An arginine in a helix, followed directly by a glutamate and a phenylalanine in a loop, marked the binding site on the target, a VapC family toxin of a type II toxin-antitoxin system from Corynebacterium. The binder was a 113-residue nanobody, numbered here sequentially rather than by an antibody scheme. Every structure and binding outcome described was computed, and none was measured.

Target sequence: MNSSGAVYVDTSALIPLAVSEVHSAWAKQVLDDKDLVSSVIGKVELARVPKRTEEFGAQILGLAAKLSLVGLNSEVVEFAGAIPGFLKALDAIHLGTWLLLRSREFHCDFVTADRQLARAATTVGATVIHPFGSEL

Starting binder sequence: DVQLQASGGGSVQAGGSLRLSCVASQNVEAMLSIGWYRQVPGSQRERVALIRRGIPIIAGSVEGRFTISRDNAKNSIYLQMNNLKPEDSAVYYCRAIFGGDYWGQGTQVTVSS

Folding the sequences together gives this model.
């Protein structure tokens, strides 16, 4: 039995772990005890979050350090470019990275707190974990 | 059954480099996963870098400094460790998933400030 306890996360699902906000309880619940896989671009996104306090900055750095990161390569670019519909470039890279993983039989749920990305991931066949309930 | 032989550990000053090697008794290209974990005394082993179904996956704590590579002809993987920091000091283990879960013996890396 393959126990992958791994999930793919985009940055919108990670930030609630570092700062108290509306999705923090959700993020803690769904990501607890999981191996967190993401794209290397997620480190760029985390680095660009405004750090209002030293404690918040330290939490962001600690969060980035805990990720398992997949690099941006030509396969990811090809998958990202082929996603139907409109999607911001960084979101397309996240979903393209997940598509690479699936193409290599690395099976994991897609976790996001971004509504548009959740819809796109659902459309391409991911099991999506998101905080929007039936209103997606 | 898979046997894994790790080597290349040692002592280095901060900012230095080391290259770890792991030789497998089976074809590394055929493995589901092969890579490196590390352990500091009193802590659980943590993933450092692995290749799973051909995809390199790197821990965020070492991304940009460490690179995993594979040489299928030599049934080997390597961990190139650059810009080493004291917190990288640990015993490094090679691990493979190939029908079963196999661990090599550790190799010590010590980074002095």
């Amino acid at each position: 039995m393959n126990s992958s306890g791994a999930v793919y996360v985009d940055t919108s699902a990670l930030i609630p772990l570092a700062v108290s906000e509306v999705h923090s309880a959700w993020a803690k619940q769904v990501l607890d005890d999981k191996d967190l896989v993401s794209s290397v671009i997620g480190k760029v996104e985390l680095a660009r979050v405004p750090k209002r306090t030293e404690e918040f900055g330290a939490q962001i750095l600690g969060l980035a350090a805990k990720l398992s990161l997949v690099g941006l390569n030509s396969e990811v670019v090809e998958f990202a470019g082929a996603i139907p519909g409109f999607l911001k470039a960084l979101d397309a890279i996240h979903l393209g990275t997940w598509l690479l993983l699936r193409s290599r039989e690395f099976h994991c749920d897609f976790v996001t707190a971004d509504r548009q990305l959740a819809r796109a991931a659902t459309t391409v066949g991911a099991t999506v974990i998101h905080p929007f309930g039936s209103e997606l | 059954d898979v046997q894994l032989q790790a080597s290349g550990g040692g002592s280095v000053q901060a900012g230095g480099s080391l290259r770890l090697s792991c030789v497998a008794s089976q074809n590394v290209e055929a493995m589901l996963s092969i890579g490196w974990y590390r352990q500091v005394p009193g802590s659980q082993r943590e993933r450092v870098a692995l290749i799973r179904r051909g995809i390199p996956i790197i821990a965020g704590s070492v991304e940009g400094r460490f690179t995993i590579s594979r040489d299928n002809a030599k049934n080997s993987i390597y961990l190139q460790m650059n810009n080493l920091k004291p917190e990288d000091s640990a015993v490094y283990y090679c691990r493979a998933i190939f029908g079963g879960d196999y661990w090599g013996q550790g190799t010590q890396v010590t980074v002095s400030s």

In the starting model, binder CDR2 residues Arg52, Arg53, Ile55 and Ile57 lay against that arginine, target Arg104, and the surface around it. Binder Ile58, Gly60 and Ser61 formed backbone hydrogen bonds with target Leu69, Leu67 and Ala65, respectively. From the binder framework, Arg47 and Glu63 formed salt bridges with target Asp35 and Lys43. Each step made one substitution in the template, the best design up to that point.

The I55V variant was predicted to engage the target less strongly than the template did. Binder Ile55 had rested against target Leu100, Leu101 and Arg104, whereas valine, one carbon shorter, reached only Arg104. The loss of nonpolar contact with the leucines probably accounted for the decline, and isoleucine was retained.

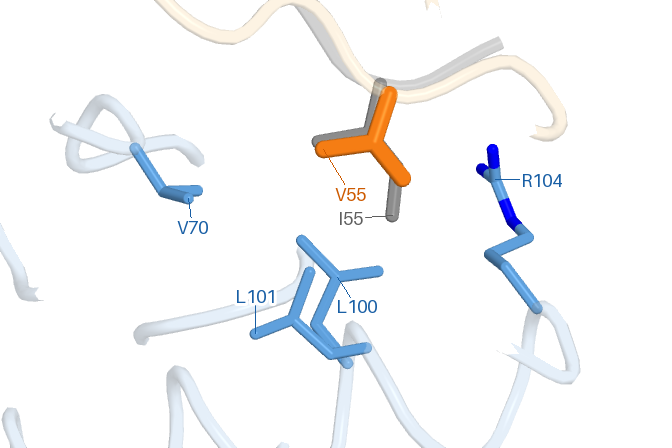
Close-up of I55V with target Val70, Leu100, Leu101 and Arg104, showing the old side chain in gray, the new one in orange and target residues in blue. Here and below, any dashes link polar atoms that lie close in one sampled model; the discussion ignores those that don't recur across predictions.

For L32K, the predicted binding outlook was strongly positive. Neither leucine nor lysine at this CDR1 position made persistent contact with the target, so the contacts did not explain the gain. An indirect effect on the binder's own loops or surface was possible. Lys32 was carried forward into the template.

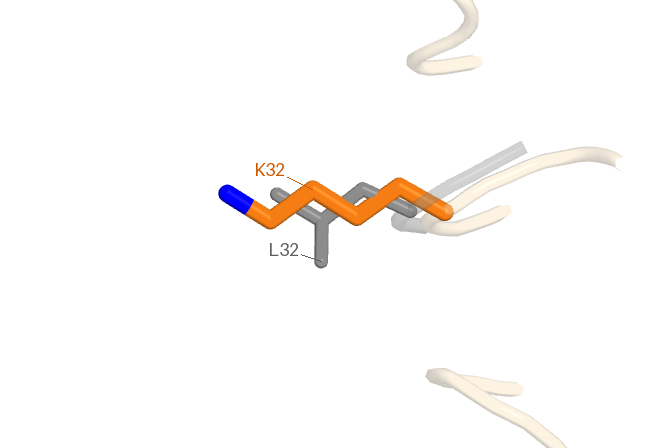
Close-up of L32K, with no target residue near enough to be drawn.

With R52K swapped in, the binder was expected to bind much like the template. Lysine preserved both the positive charge and the contact with target Phe106. Neighboring binder Arg53 lost its salt bridge to target Glu105 but gained a hydrogen bond to that residue's backbone and contact with Phe106. These changes may have offset each other, and the template kept Arg52.

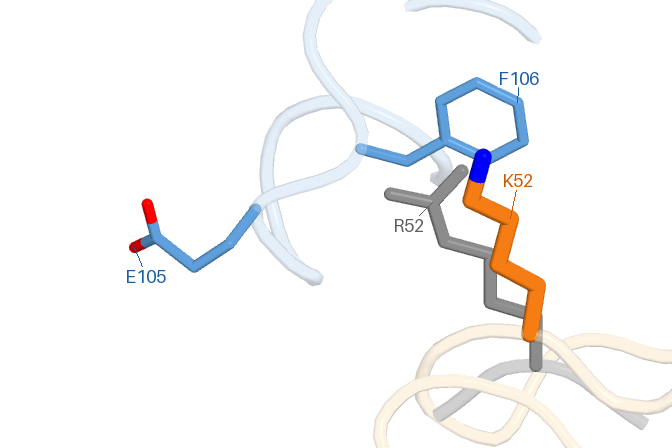
Close-up of R52K with target Glu105 and Phe106.

The I55F variant was predicted to engage the target far less strongly than the template did. Phenylalanine touched target Val70 and Arg104 but gave up the contacts that isoleucine had made with Leu100 and Leu101. Together with the valine result, this suggested that hydrophobicity alone was insufficient and that the side chain needed a shape that reached the leucines. The substitution was dropped.

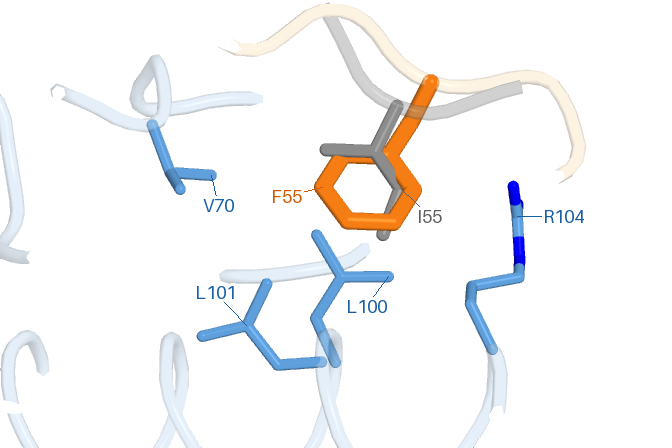
Close-up of I55F with target Val70, Leu100, Leu101 and Arg104.

For G54P, the computed outlook for binding was strongly negative. Binder Gly54 had only grazed target Arg104, and the proline variant could not be placed on the target with confidence. Glycine permits backbone angles that proline forbids, so the substitution may have distorted the CDR2 turn between Arg53 and Ile55. Glycine was retained.

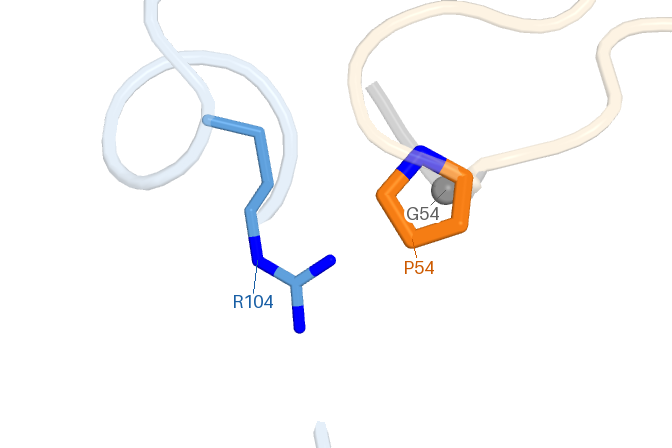
Close-up of G54P with target Arg104.

Swapping in I55W left a much weaker predicted binder. No reliable bound arrangement emerged, so no new contacts could be compared with those of isoleucine at target Leu100, Leu101 and Arg104. The indole ring was probably too bulky for this space, consistent with the poor fit of phenylalanine. Ile55 stayed in the template.

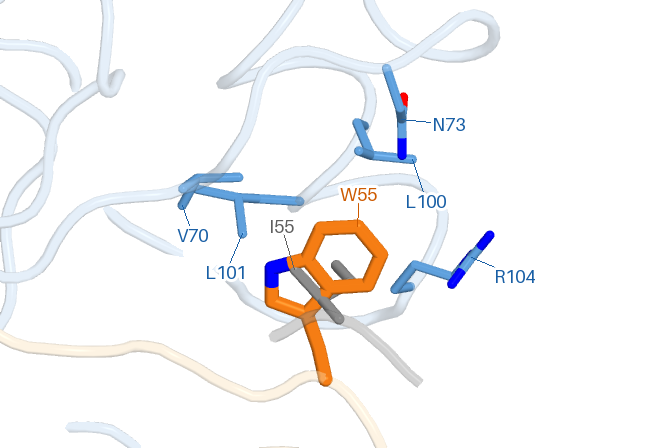
Close-up of I55W with target Val70, Asn73, Leu100, Leu101 and Arg104.

The A59P variant was modelled as engaging the target less strongly than the template did. Binder Ala59 had brushed target Leu67, and proline made similarly marginal contact with Ala65, Leu67 and Ser68. Elsewhere, the salt bridge from binder Arg47 to target Asp35 disappeared. Proline may have shifted a segment whose neighboring residues bonded to the target through their backbone, and it was not adopted.

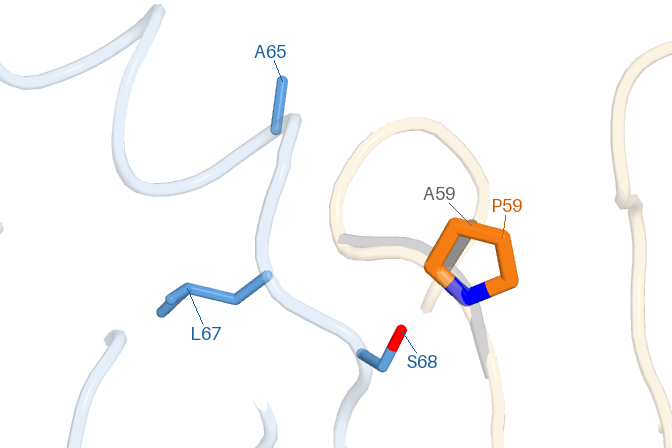
Close-up of A59P with target Ala65, Leu67 and Ser68.

For R53Y, the predicted binding outlook was strongly negative. Tyrosine maintained the hydrogen bond from the binder backbone to target Arg104 and still lay against Arg104 and Glu105. Being uncharged, however, it could not reproduce the salt bridge to Glu105. That loss, with no new contact in its place, probably contributed to the decline, and Arg53 was kept.

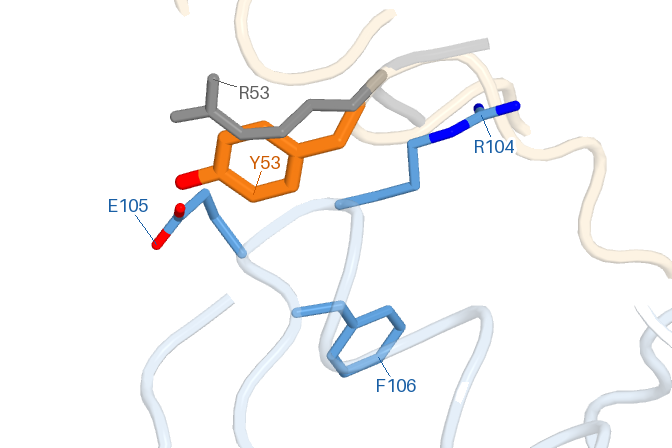
Close-up of R53Y with target Arg104, Glu105 and Phe106.

With R95T swapped in, computed binding stayed about level with that of the template. Neither arginine nor threonine at this CDR3 position was in sustained contact with the target. The charge and length of this side chain apparently mattered little to the interface, and the template was unchanged.

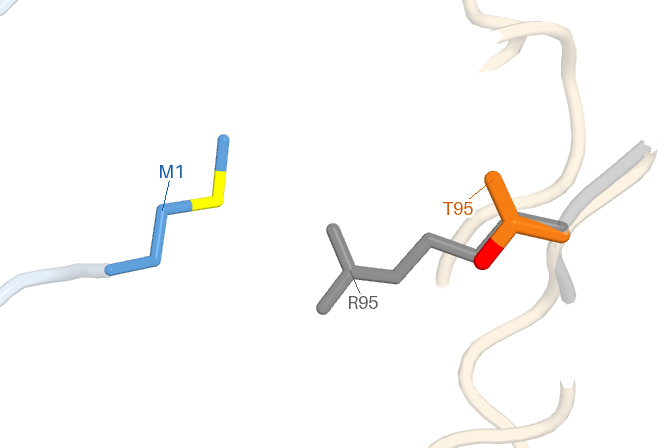
Close-up of R95T with target Met1.

The R52Y variant was predicted to engage the target more strongly than the template did. Arginine had contacted only target Phe106, whereas tyrosine lay against both Glu105 and Phe106 and formed a hydrogen bond to the Glu105 backbone. An aromatic ring carrying a hydroxyl plausibly suited a loop that offered both a nonpolar side chain and accessible backbone. The target's N-terminus also joined the interface: binder Ser33 and Tyr37 formed hydrogen bonds to the Met1 backbone, and binder Arg47 rested against Met1. Tyr52 was carried forward alongside Lys32.

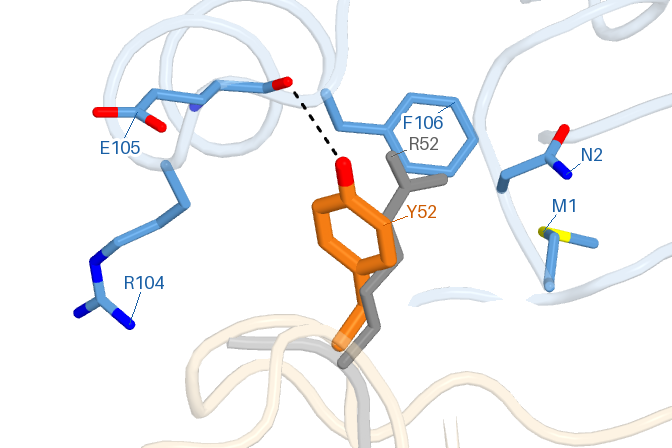
Close-up of R52Y with target Met1, Asn2, Arg104, Glu105 and Phe106.

For R53W, the expected effect on binding was strongly negative. Tryptophan retained the backbone hydrogen bond and packing with target Arg104 but lost both the salt bridge and the packing with Glu105. Binder Ser33 also lost its bond to target Met1, and binder Ile55 lost a contact with Val70 that was present in this template. As with tyrosine, a large neutral ring appeared to be a poor substitute for arginine, and it was discarded.

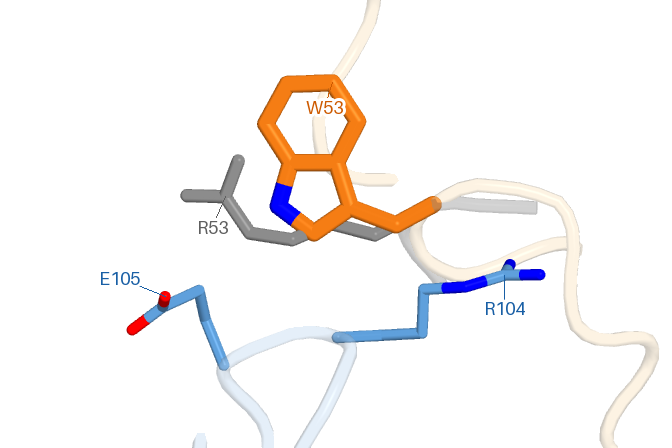
Close-up of R53W with target Arg104 and Glu105.

Swapping in P56N left the binder with about the same predicted strength as the template. Proline and asparagine both only skimmed target Leu69, Val70 and Gly71. The hydrogen bond from binder Tyr37 to target Met1 was lost at no evident cost, suggesting that it contributed little by itself. Pro56 remained in place.

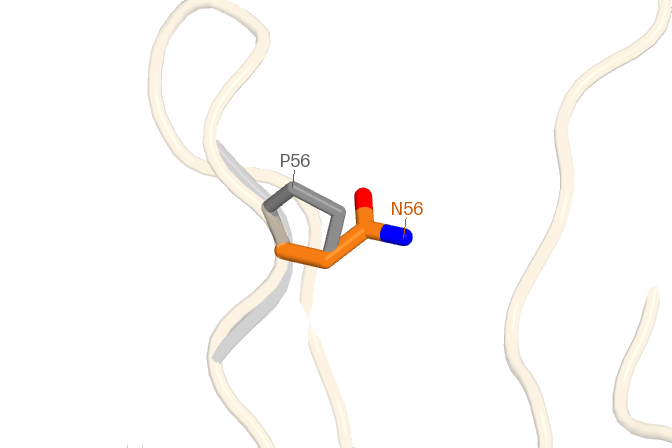
Close-up of P56N, with no target residue close enough to be shown.

The I57L variant was predicted to engage the target about as strongly as the template did. Binder Ile57 had contacted target Ser68 and Phe106. Leucine kept Ser68 and exchanged Phe106 for Val37 and Val70. One set of nonpolar contacts seemed to compensate for the other, and isoleucine was retained.

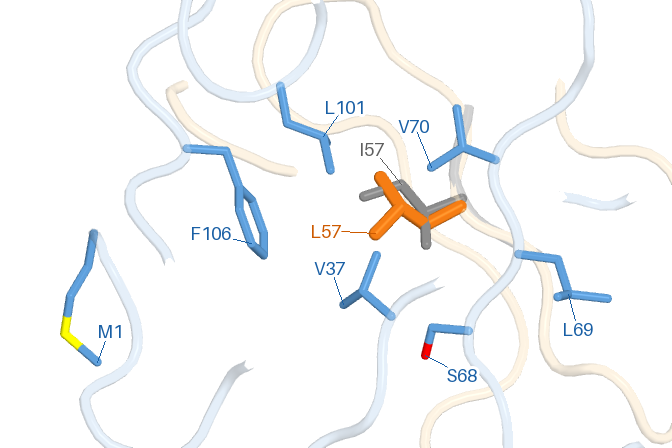
Close-up of I57L with target Met1, Val37, Ser68, Leu69, Val70, Leu101 and Phe106.

For Y52P, the modelled binding outlook was strongly negative. Proline still touched target Phe106 but lost the packing and hydrogen bond that tyrosine had made with Glu105. Binder Arg53, Ile55 and Ser61 also lost their packing with target Glu105, Val70 and Ala65, respectively, although Ile57 gained contact with Val70. Because arginine and lysine had been tolerated while touching only Phe106, the size of the decline suggested that proline also disturbed the CDR2 backbone. Tyr52 was kept.

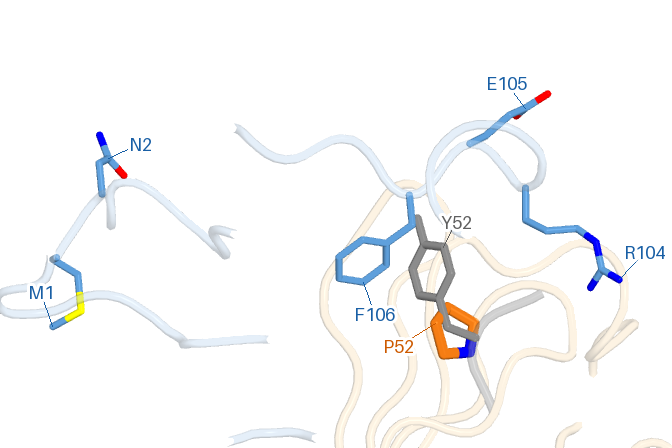
Close-up of Y52P with target Met1, Asn2, Arg104, Glu105 and Phe106.

With R53D swapped in, the design became a weaker predicted binder. Aspartate preserved the backbone hydrogen bond and packing with target Arg104 but lost the salt bridge and packing with Glu105, whose negative charge it shared. Binder Ser33, Ile55 and Ile57 also lost contact with target Met1, Val70 and Phe106, respectively. Every replacement at position 53 thus removed the positive charge and fared worse, although the contacts did not explain why aspartate cost less than the aromatic residues. Arg53 was retained.

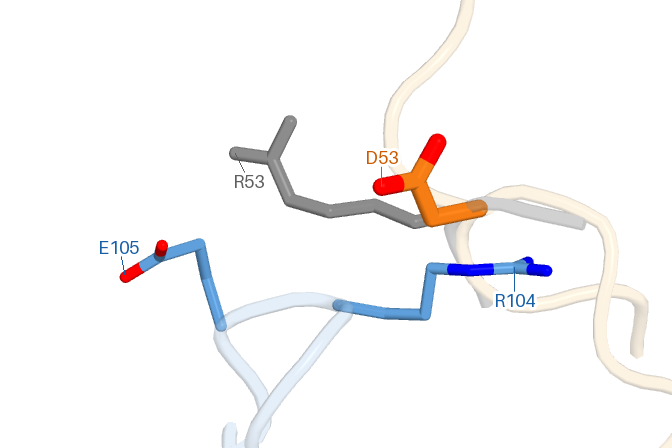
Close-up of R53D with target Arg104 and Glu105.

The best design overall was L32K+R52Y. It was predicted to bind far better than the starting nanobody, and its interface was modelled with confidence.

Final binder sequence: DVQLQASGGGSVQAGGSLRLSCVASQNVEAMKSIGWYRQVPGSQRERVALIYRGIPIIAGSVEGRFTISRDNAKNSIYLQMNNLKPEDSAVYYCRAIFGGDYWGQGTQVTVSS

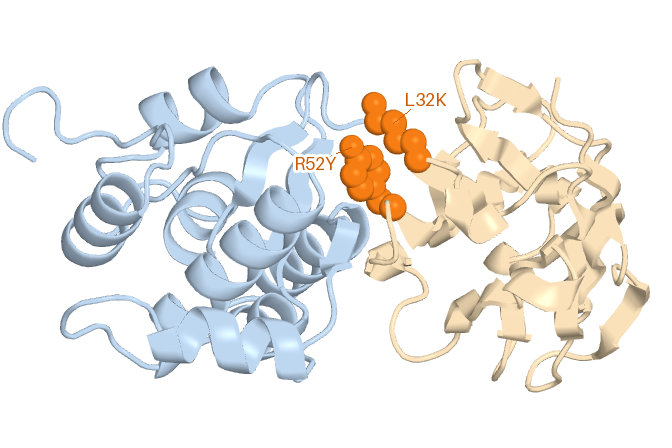
The whole final complex, with the target in pale blue, the binder in pale orange and the side chains that differ from the start as orange spheres.

Overall, the predictions favored an interface carried by CDR2 and nearby framework residues. At binder position 52 they favored tyrosine, which lay against target Phe106 and bonded to the Glu105 backbone. Position 53 called for a long, positively charged arginine beside Arg104 and Glu105, and position 55 for isoleucine fitted against Val70, Leu100, Leu101 and Arg104. Position 57 accepted either isoleucine or leucine, while positions 56 and 95 tolerated the polar replacements tried. Lysine was strongly preferred to leucine at position 32, for reasons the contacts did not reveal.

The favored design also preserved the backbone bonds from binder Ile58, Gly60 and Ser61 and the salt bridges from Arg47 and Glu63 to target Asp35 and Lys43, although none of these binder residues was itself substituted. The predictions argued against introducing proline at positions 52, 54 or 59, an aromatic or acidic side chain at 53, and a shorter or aromatic side chain at 55.